Q: The target is a bacterial four helix bundle protein: MLKNYKELKVWQKAYQLCIAIYKVTKHFPNEERYGLTSQIRRSAVSVPSNIAEGYGRKTTQEYMHSLYIAYGSHCELETQIMLSKDLGYIKAEDFNDLQGWIAEVERMLKALITSLQKKHLNP

The starting design is a 90-residue minibinder: MSWRERVIKDLEEAIKSAEELIKTAESEEDRKYFKSLLRLLKEALKLVRKIGSESKYGDVDDKNSEAYRLIRKAQELADLVFALKVVYNR

This is the structural model for those sequences.
């Protein structure tokens, strides 16, 4: 039995992605410190935060709501990383690594939401 | 650790999760479904291990290669089982 959100694979991977985002954005231009860098880090932190919050919710609908918020933040993060690459802030190797992690977390969030929807409708 | 090695570890963990899902399943329909996933996970693990030992699958890092496609599918299977663990054991 899962005892808390820290045991969730999707949370663990989202948390590690967040750490990777901080490492990569550390080298962004200083002019972005209160712009794109701040926005990316906020989006990255929001993903594992909303996964954790949703796990503590009482109902499946409340859980799914929090997961949809995490998913939206994840899409925002992906867009911001693509923009950062196009602006020349991220090395190709780092971008390829981040893209792989972003895609995996996205798939895990979609799988979890879909599975909750199916169980909620067809118990 | 390489992407392939990470997927192998995820598959091993997903196998344990599927075994737990089978053990705690409350309906025969769910138990049969989880057993089918366990069989698929074991086949995927064998395949992903084989990919590392045989060059015919191509380069793991080439998104157009057979190796990439098969490892990604195995990863997706593990991710599904992790999601089901949350749904059924939360």
């Amino acid at each position: 039995m899962l005892k808390n959100y820290k045991e969730l694979k999707v949370w663990q991977k989202a948390y590690q992605l967040c750490i990777a985002i901080y490492k990569v954005t550390k080298h962004f231009p200083n002019e972005e410190r209160y712009g794109l860098t701040s926005q990316i880090r906020r989006s990255a932190v929001s993903v594992p935060s909303n996964i954790a919050e949703g796990y503590g919710r009482k109902t499946t609908q409340e859980y799914m709501h929090s997961l949809y918020i995490a998913y939206g933040s994840h899409c925002e993060l992906e867009t911001q990383i693509m923009l950062s690459k196009d602006l020349g802030y991220i090395k190709a190797e780092d971008f390829n690594d981040l893209q792989g992690w972003i895609a995996e977390v996205e798939r895990m969030l979609k799988a979890l939401i879909t599975s909750l929807q199916k169980k909620h409708l067809n118990p | 650790m390489s992407w392939r090695e990470r997927v192998i570890k995820d598959l091993e963990e997903a196998i344990k999760s599927a075994e737990e899902l089978i053990k705690t399943a409350e309906s025969e329909e769910d138990r049969k479904y989880f057993k089918s996933l366990l069989r698929l996970l074991k086949e995927a693990l064998k395949l992903v291990r084989k990919i590392g030992s045989e060059s015919k699958y191509g380069d793991v890092d080439d998104k157009n290669s057979e190796a990439y496609r098969l490892i990604r599918k195995a990863q997706e299977l593990a991710d599904l089982v992790f999601a089901l663990k949350v749904v059924y054991n939360r």

What is the site like?

A: On the target's helices, it offers hydrophobic side chains such as Y55, Y63, M108, A111, L112 and L116, along with charged K9, K13, E104, R107 and K119. Target loops add M1, L2, L8, R57 and T59. All structures and binding changes here are computed predictions, unconfirmed by measurement.

Q: The first trial is N89Q. What is the expected outcome relative to the start?

A: Likely improved, so it is kept. The starting binder cannot be placed reliably on the target, whereas this one can, with Q89 on helix 3 resting against target M1. With no earlier pose to compare, the cause is unclear.

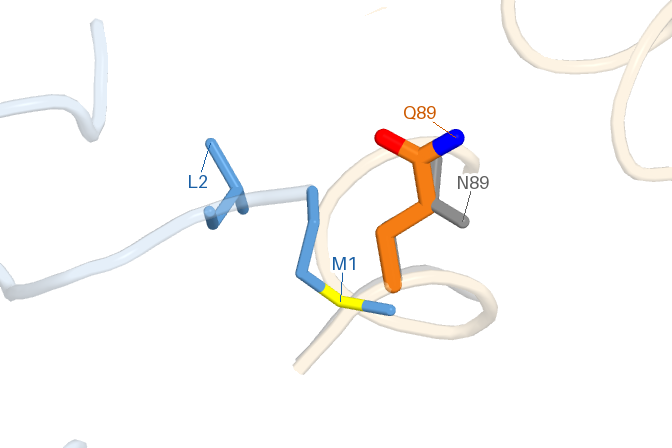
N89Q near target M1 and L2, with the old side chain gray, the new one orange and target residues blue. The close-ups each come from a single predicted structure, whose polar contacts are dashed; the text follows the consensus of the predictions, so the two can differ.

Q: Claim: R72Q+F82M+V87S binds better than the best design so far. Agree or disagree?

A: Disagree; it is predicted to bind far worse. On helix 3, R72 lies against the like-charged target R107, F82 against target K9, and V87 against target S115, L116 and K119. The variant has no dependable pose. Serine may sacrifice valine's nonpolar packing, but the three effects cannot be separated.

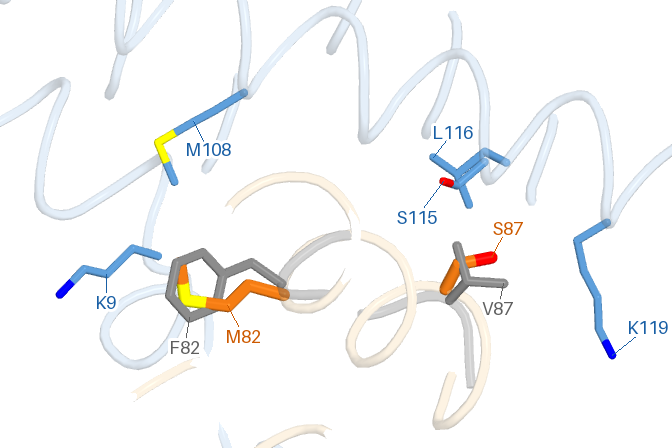
V87S and F82M, overlaid on the earlier pose, with target K9, M108, S115, L116 and K119.

Q: Might R90K make this a weaker binder?

A: Yes, far weaker in the prediction. R90, the binder's last residue, hydrogen-bonds to the backbone of target G54, Y55 and R57 and leans on target Y55 and Y63. With lysine, no clear binding position emerges. Since the charge is preserved, the site probably needs arginine's flat guanidinium group, which donates hydrogen bonds in several directions.

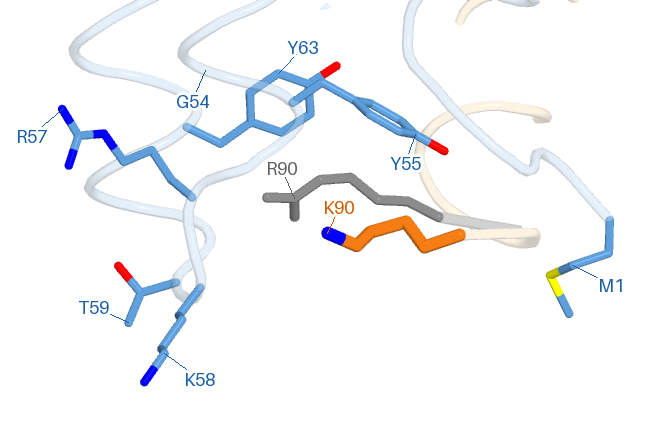
R90K, overlaid on the earlier pose, with target G54, Y55, R57 and Y63.

Q: Does K85Y+Y88F+R90I bind less well than the best design so far?

A: Yes, it is expected to bind less well. On helix 3, K85 touches target L2 and Y88 grazes target K119; after the substitutions, placement is uncertain. Isoleucine cannot supply R90's side-chain hydrogen bonds, a plausible cost that this trial does not isolate.

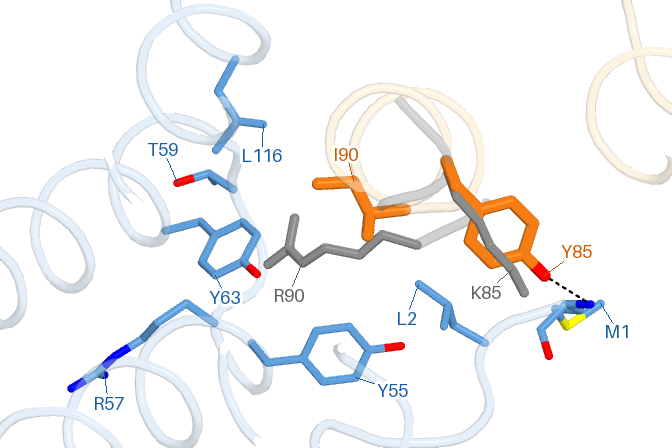
R90I and K85Y with target L2, Y55, R57 and Y63.

Q: How does V86D change affinity?

A: It probably lowers it greatly. V86, on helix 3, nestles among target L2, Y63 and L112, and the aspartate variant has no reliable pose. Burying a carboxylate among these hydrophobic groups would strip away its water with little compensation.

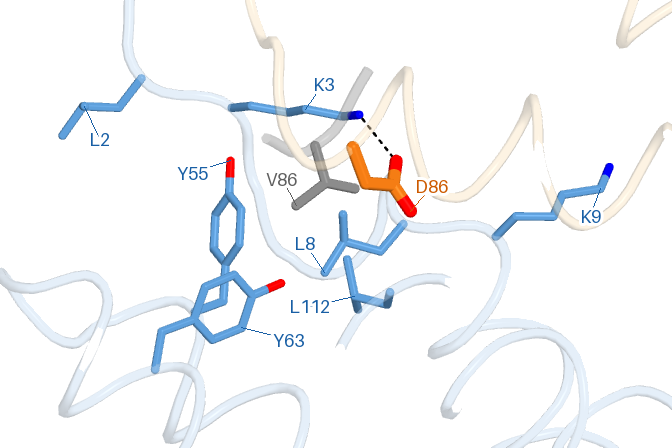
V86D with target L2, L8, Y63 and L112.

Q: What is the expected outcome of K85R?

A: Likely improved, and it joins N89Q in the best design so far. Arginine keeps lysine's charge and its contact with target L2. Nearby, binder V86 gains target L8, while binder R90 loses its hydrogen bond to target G54. Better seating of the valine may explain the gain.

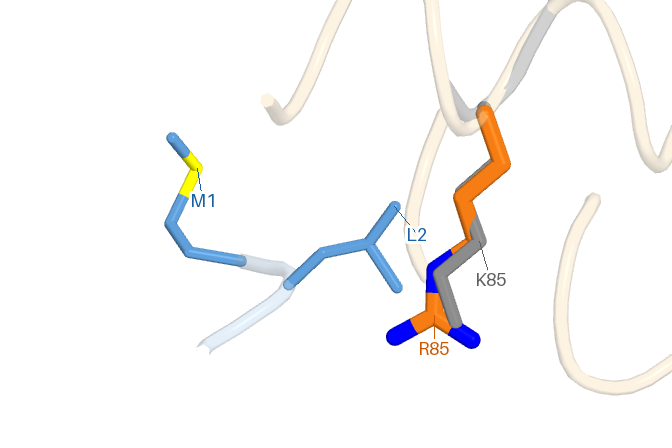
K85R with target M1 and L2.

Q: Claim: A83D+L84N+R90F is a better binder. Agree or disagree?

A: Disagree; its modelled binding is far worse. The pose shifts, and position 83 on helix 3 leaves target A111 and L112 for L8 and K9, hydrogen-bonding to the backbone of target K9 and V10. N84 hydrogen-bonds to target S115, which leucine only brushes. F90 keeps target Y63 and bonds through its backbone to target K119, but lacks arginine's hydrogen bonds. Binder E76 gains a salt bridge to target R107, while binder R6, D10 and E13 lose theirs. The new polar contacts apparently cannot repay the losses.

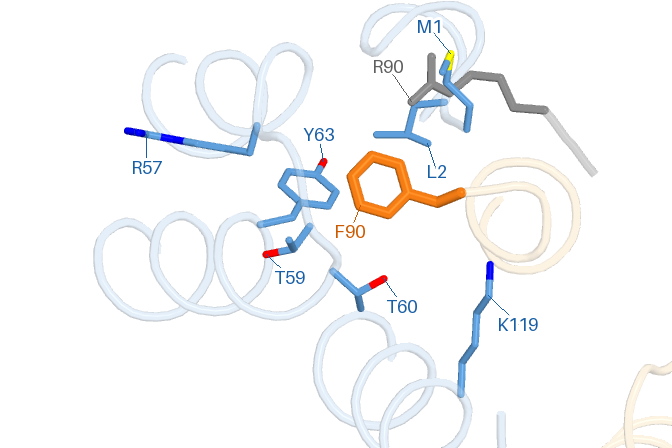
R90F, with the old binder overlaid on the new pose, near target R57, Y63 and K119.

Q: Would the reversal Q89N weaken binding?

A: Not weaker, just about equivalent by prediction, so Q89 stays. Both residues touch target M1 and make a backbone-to-backbone hydrogen bond with target L2. With R85 present, either amide seems to serve, so these contacts do not explain glutamine's earlier advantage.

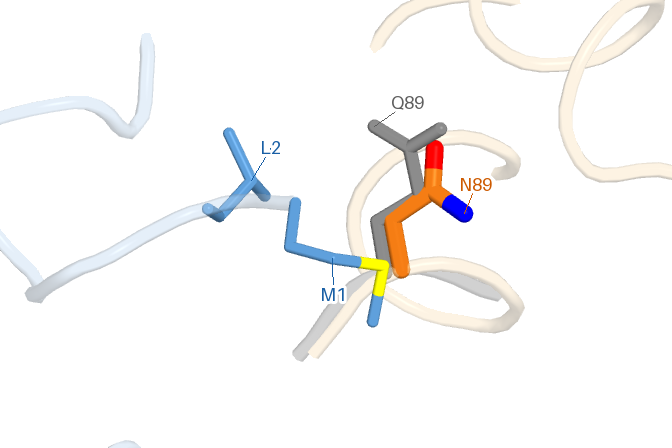
Q89N with target M1 and L2.

Q: Does D10Q+V86Y+Y88H bind less well?

A: Yes, computed binding is weaker, and the pose differs. On helix 1, D10's salt bridge with target K13 gives way to a glancing contact with target K9. Position 86 leaves target L2, L8, Y63 and L112; the tyrosine lies against target N4 and Y55 and hydrogen-bonds to target E7 and the N4 backbone. H88 skims target T60. Tyrosine may be too bulky for valine's niche, though it is not tested alone.

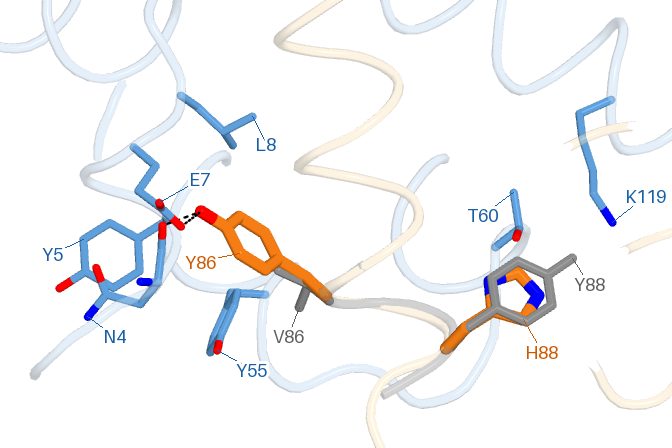
V86Y and Y88H, with the old binder overlaid on the new pose, near target N4, E7, Y55 and T60.

Q: What does R72W do to affinity?

A: It probably lowers it sharply. Tryptophan still lies against target R107 and removes a close pairing of positive charges, which might look helpful. The contacts do not account for this loss.

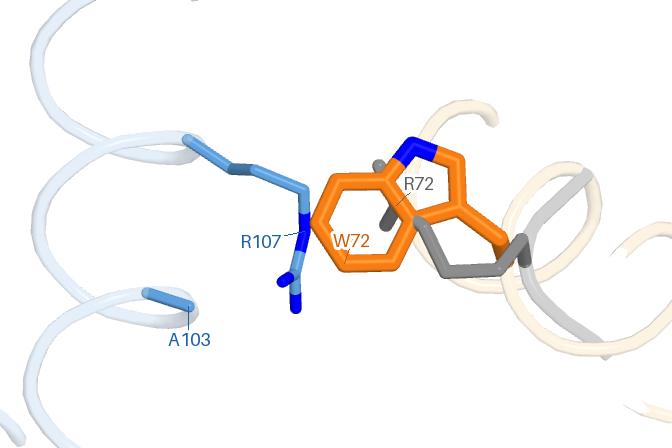
R72W with target A103 and R107.

Q: What is expected of F82S+A83E+L84Q?

A: Binding is likely much impaired. In the best design so far, F82 contacts target K9 and M108, A83 fits against target A111 and L112, and L84 just reaches target S115. The variant cannot be placed with confidence. Making this stretch of helix 3 polar probably spoils its hydrophobic fit, with no single substitution identifiable as the cause.

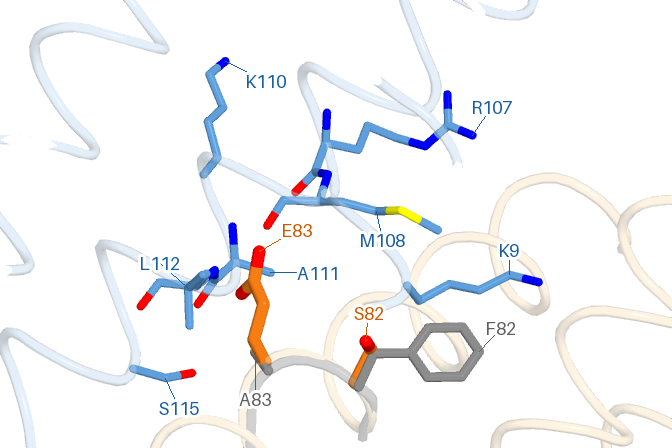
A83E and F82S, overlaid on the earlier pose, with target K9, M108, A111 and L112.

Q: Claim: R6W+E13D+Q89V improves binding. Agree or disagree?

A: Disagree; the prediction is far worse. On helix 1, R6 and E13 form salt bridges with target E104 and K9, respectively, while binder Q89 meets target M1 and L2. No trustworthy pose remains afterward. Losing a charge, shortening an acidic side chain and putting a branched residue at the helix end could each contribute.

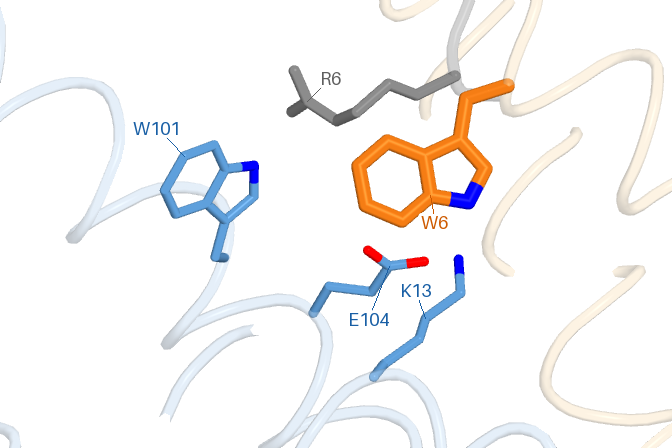
R6W with target K13, W101 and E104.

Q: Might R4L+E19K+S55P make a weaker binder?

A: Not weaker; it is predicted to be stronger, and all three are carried forward. Binder positions 4 and 19 are on helix 1 and position 55 is in a loop, and none consistently touches the target before or after. An effect on the binder's own fold is possible, but the contacts offer no explanation.

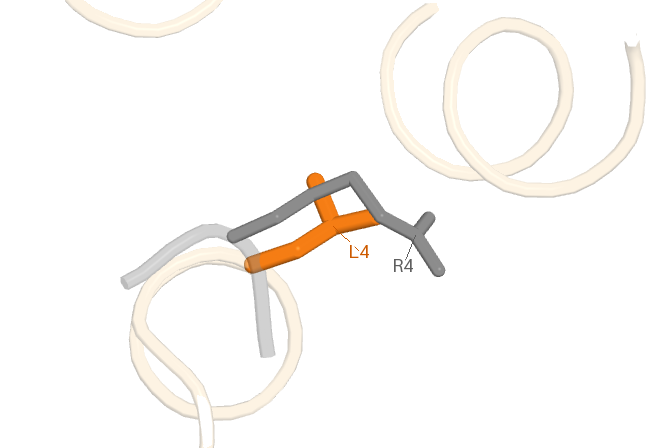
R4L, with no target residue close enough to draw.

Q: Does L77I bind less well than the best design so far?

A: No, it is modelled to bind better, and it is kept. Neither side chain at this helix 3 position makes lasting contact with the target. Elsewhere, binder Q75 gains contact with target R107 and binder V86 loses target L2, suggesting an indirect adjustment in how the helix sits.

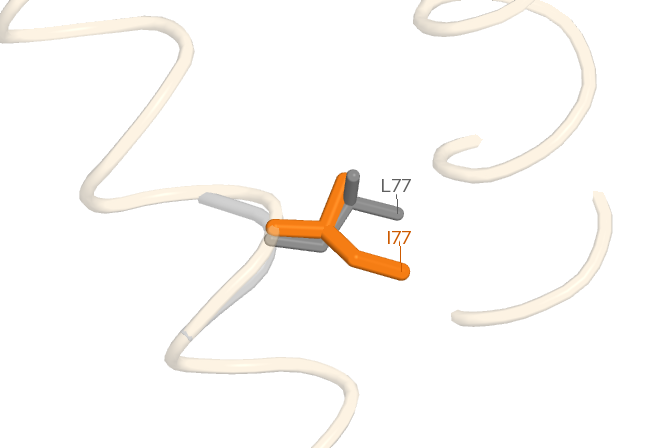
L77I, with no target residue near enough to show.

Q: How does R6Y+D79G+L80V change affinity?

A: It probably lowers it. Y6 hydrogen-bonds to target K13 and E104, where R6 now only grazes target W101 and E104. On helix 3, however, G79 gives up aspartate's salt bridge to target R107, and V80 loses a faint touch on target S115. Binder Q75 also leaves R107. These losses, with glycine's flexibility, may outweigh the gains, which include a salt bridge from binder D10 to target K9.

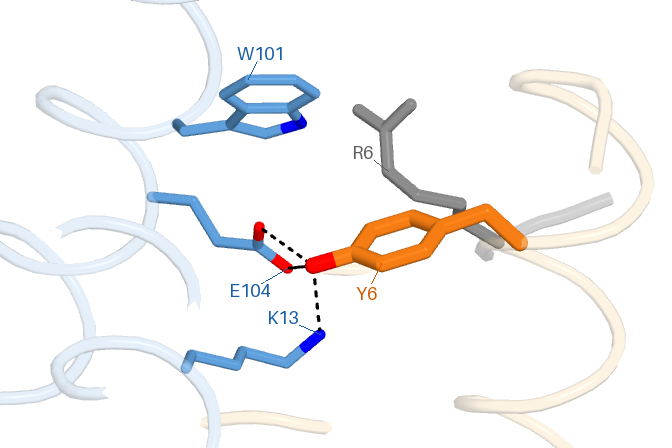
R6Y with target K13, W101 and E104.

Q: What is the expected outcome of D79E?

A: Likely impaired. Glutamate keeps the salt bridge with target R107 and adds contact with target M108, but approaches the negative target E104. Binder Q75 and Q89 lose their packing on target R107 and M1, although binder R90 regains target G54. Aspartate's shorter reach may secure the attraction with less repulsion.

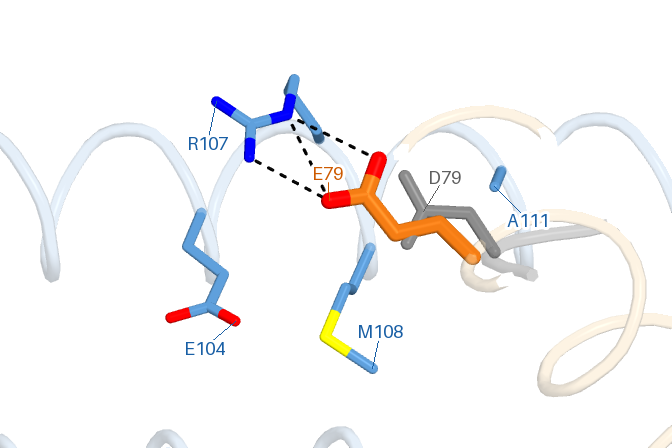
D79E with target E104, R107, M108 and A111.

Q: Claim: R90M binds better than the best design so far. Agree or disagree?

A: Disagree; it is computed to bind far worse. Methionine retains contact with target Y63 but loses target Y55 and the hydrogen bonds to the Y55 and R57 backbone. Neighboring binder Q89 also loses its backbone bond to target L2. A long, flexible side chain seems insufficient without hydrogen-bond donors.

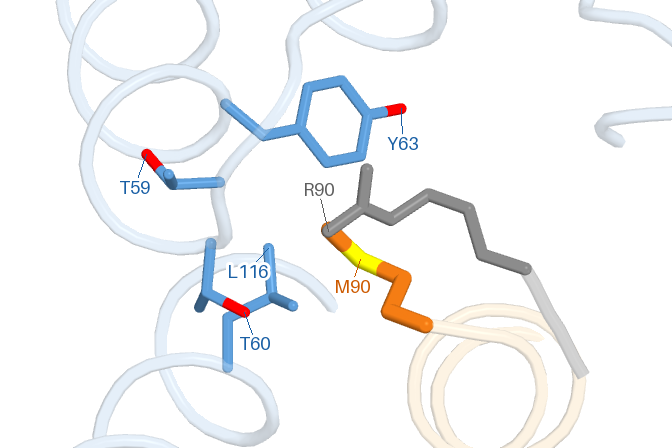
R90M, with the old binder overlaid on the new pose, near target T59, T60, Y63 and L116.

Q: Would R90Q weaken binding?

A: Yes, it is predicted to be much weaker. Glutamine rests against both target Y55 and Y63, yet arginine's hydrogen bonds disappear, as do binder Q89's bond to target L2 and binder Q75's contact with target R107. Its amide can donate hydrogen bonds, but may lack the reach or charge needed here.

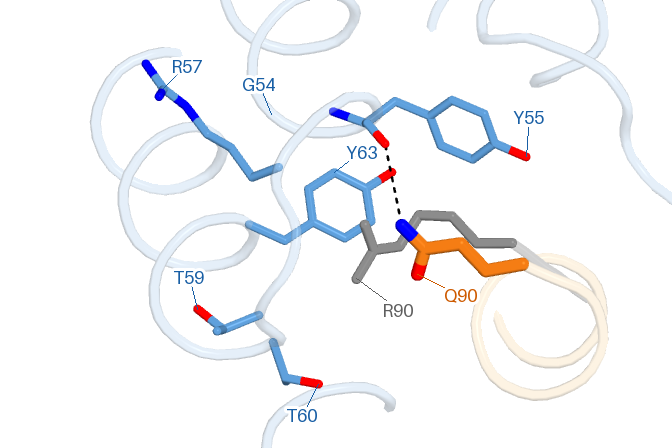
R90Q with target G54, Y55, R57 and Y63.

Q: Does R90I alone bind less well?

A: Yes, less well in the prediction, though the drop is smaller than with methionine or glutamine. Isoleucine touches only target Y55 and makes no hydrogen bonds, and binder Q89 again loses its bond to target L2. As in those two variants, binder D10 gains a salt bridge to target K9 without rescuing the design. The contacts leave the milder loss unexplained.

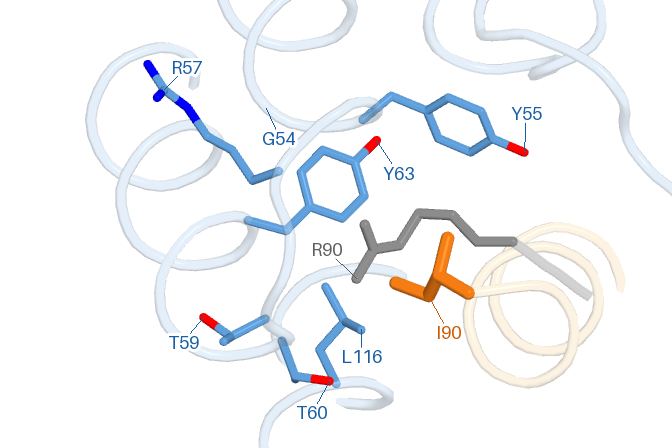
R90I with target Y55, R57, Y63 and L116.

Q: Which design is best overall?

A: The one carrying R4L+E19K+S55P+L77I+K85R+Q89 in place of N89. It has a confidently modelled interface and is predicted to bind far better than the start.

Its sequence is: MSWLERVIKDLEEAIKSAKELIKTAESEEDRKYFKSLLRLLKEALKLVRKIGSEPKYGDVDDKNSEAYRLIRKAQEIADLVFALRVVYQR

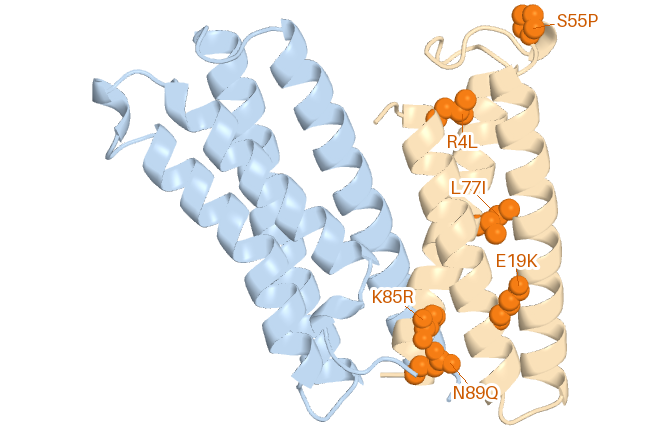
The final complex, with the target pale blue, the binder pale orange and side chains that differ from the start as orange spheres.

Q: What does this target want from a binder?

A: The predictions favor a nonpolar face on helix 3: F82 against target K9, small A83 against target A111 and L112, V86 among target L8, Y63 and L112, and V87 against target S115, L116 and K119. They favor arginine at binder position 90, bonding to the backbone of target Y55 and R57; every replacement tried, even lysine, fares worse. Arginine also suits position 85 beside target L2, and either glutamine or asparagine can serve at 89 once R85 is present.

Around this core, they favor acidic binder residues facing basic target ones: D10 with K13, E13 with K9, and D79, in preference to glutamate, with R107. Substitutions away from the interface, such as L77I, can also help. The predictions argue against aspartate at 86 and tryptophan at 72 and, less certainly because the substitutions come in groups, against a bulky ring at 86 or polar side chains at 82, 83 and 87.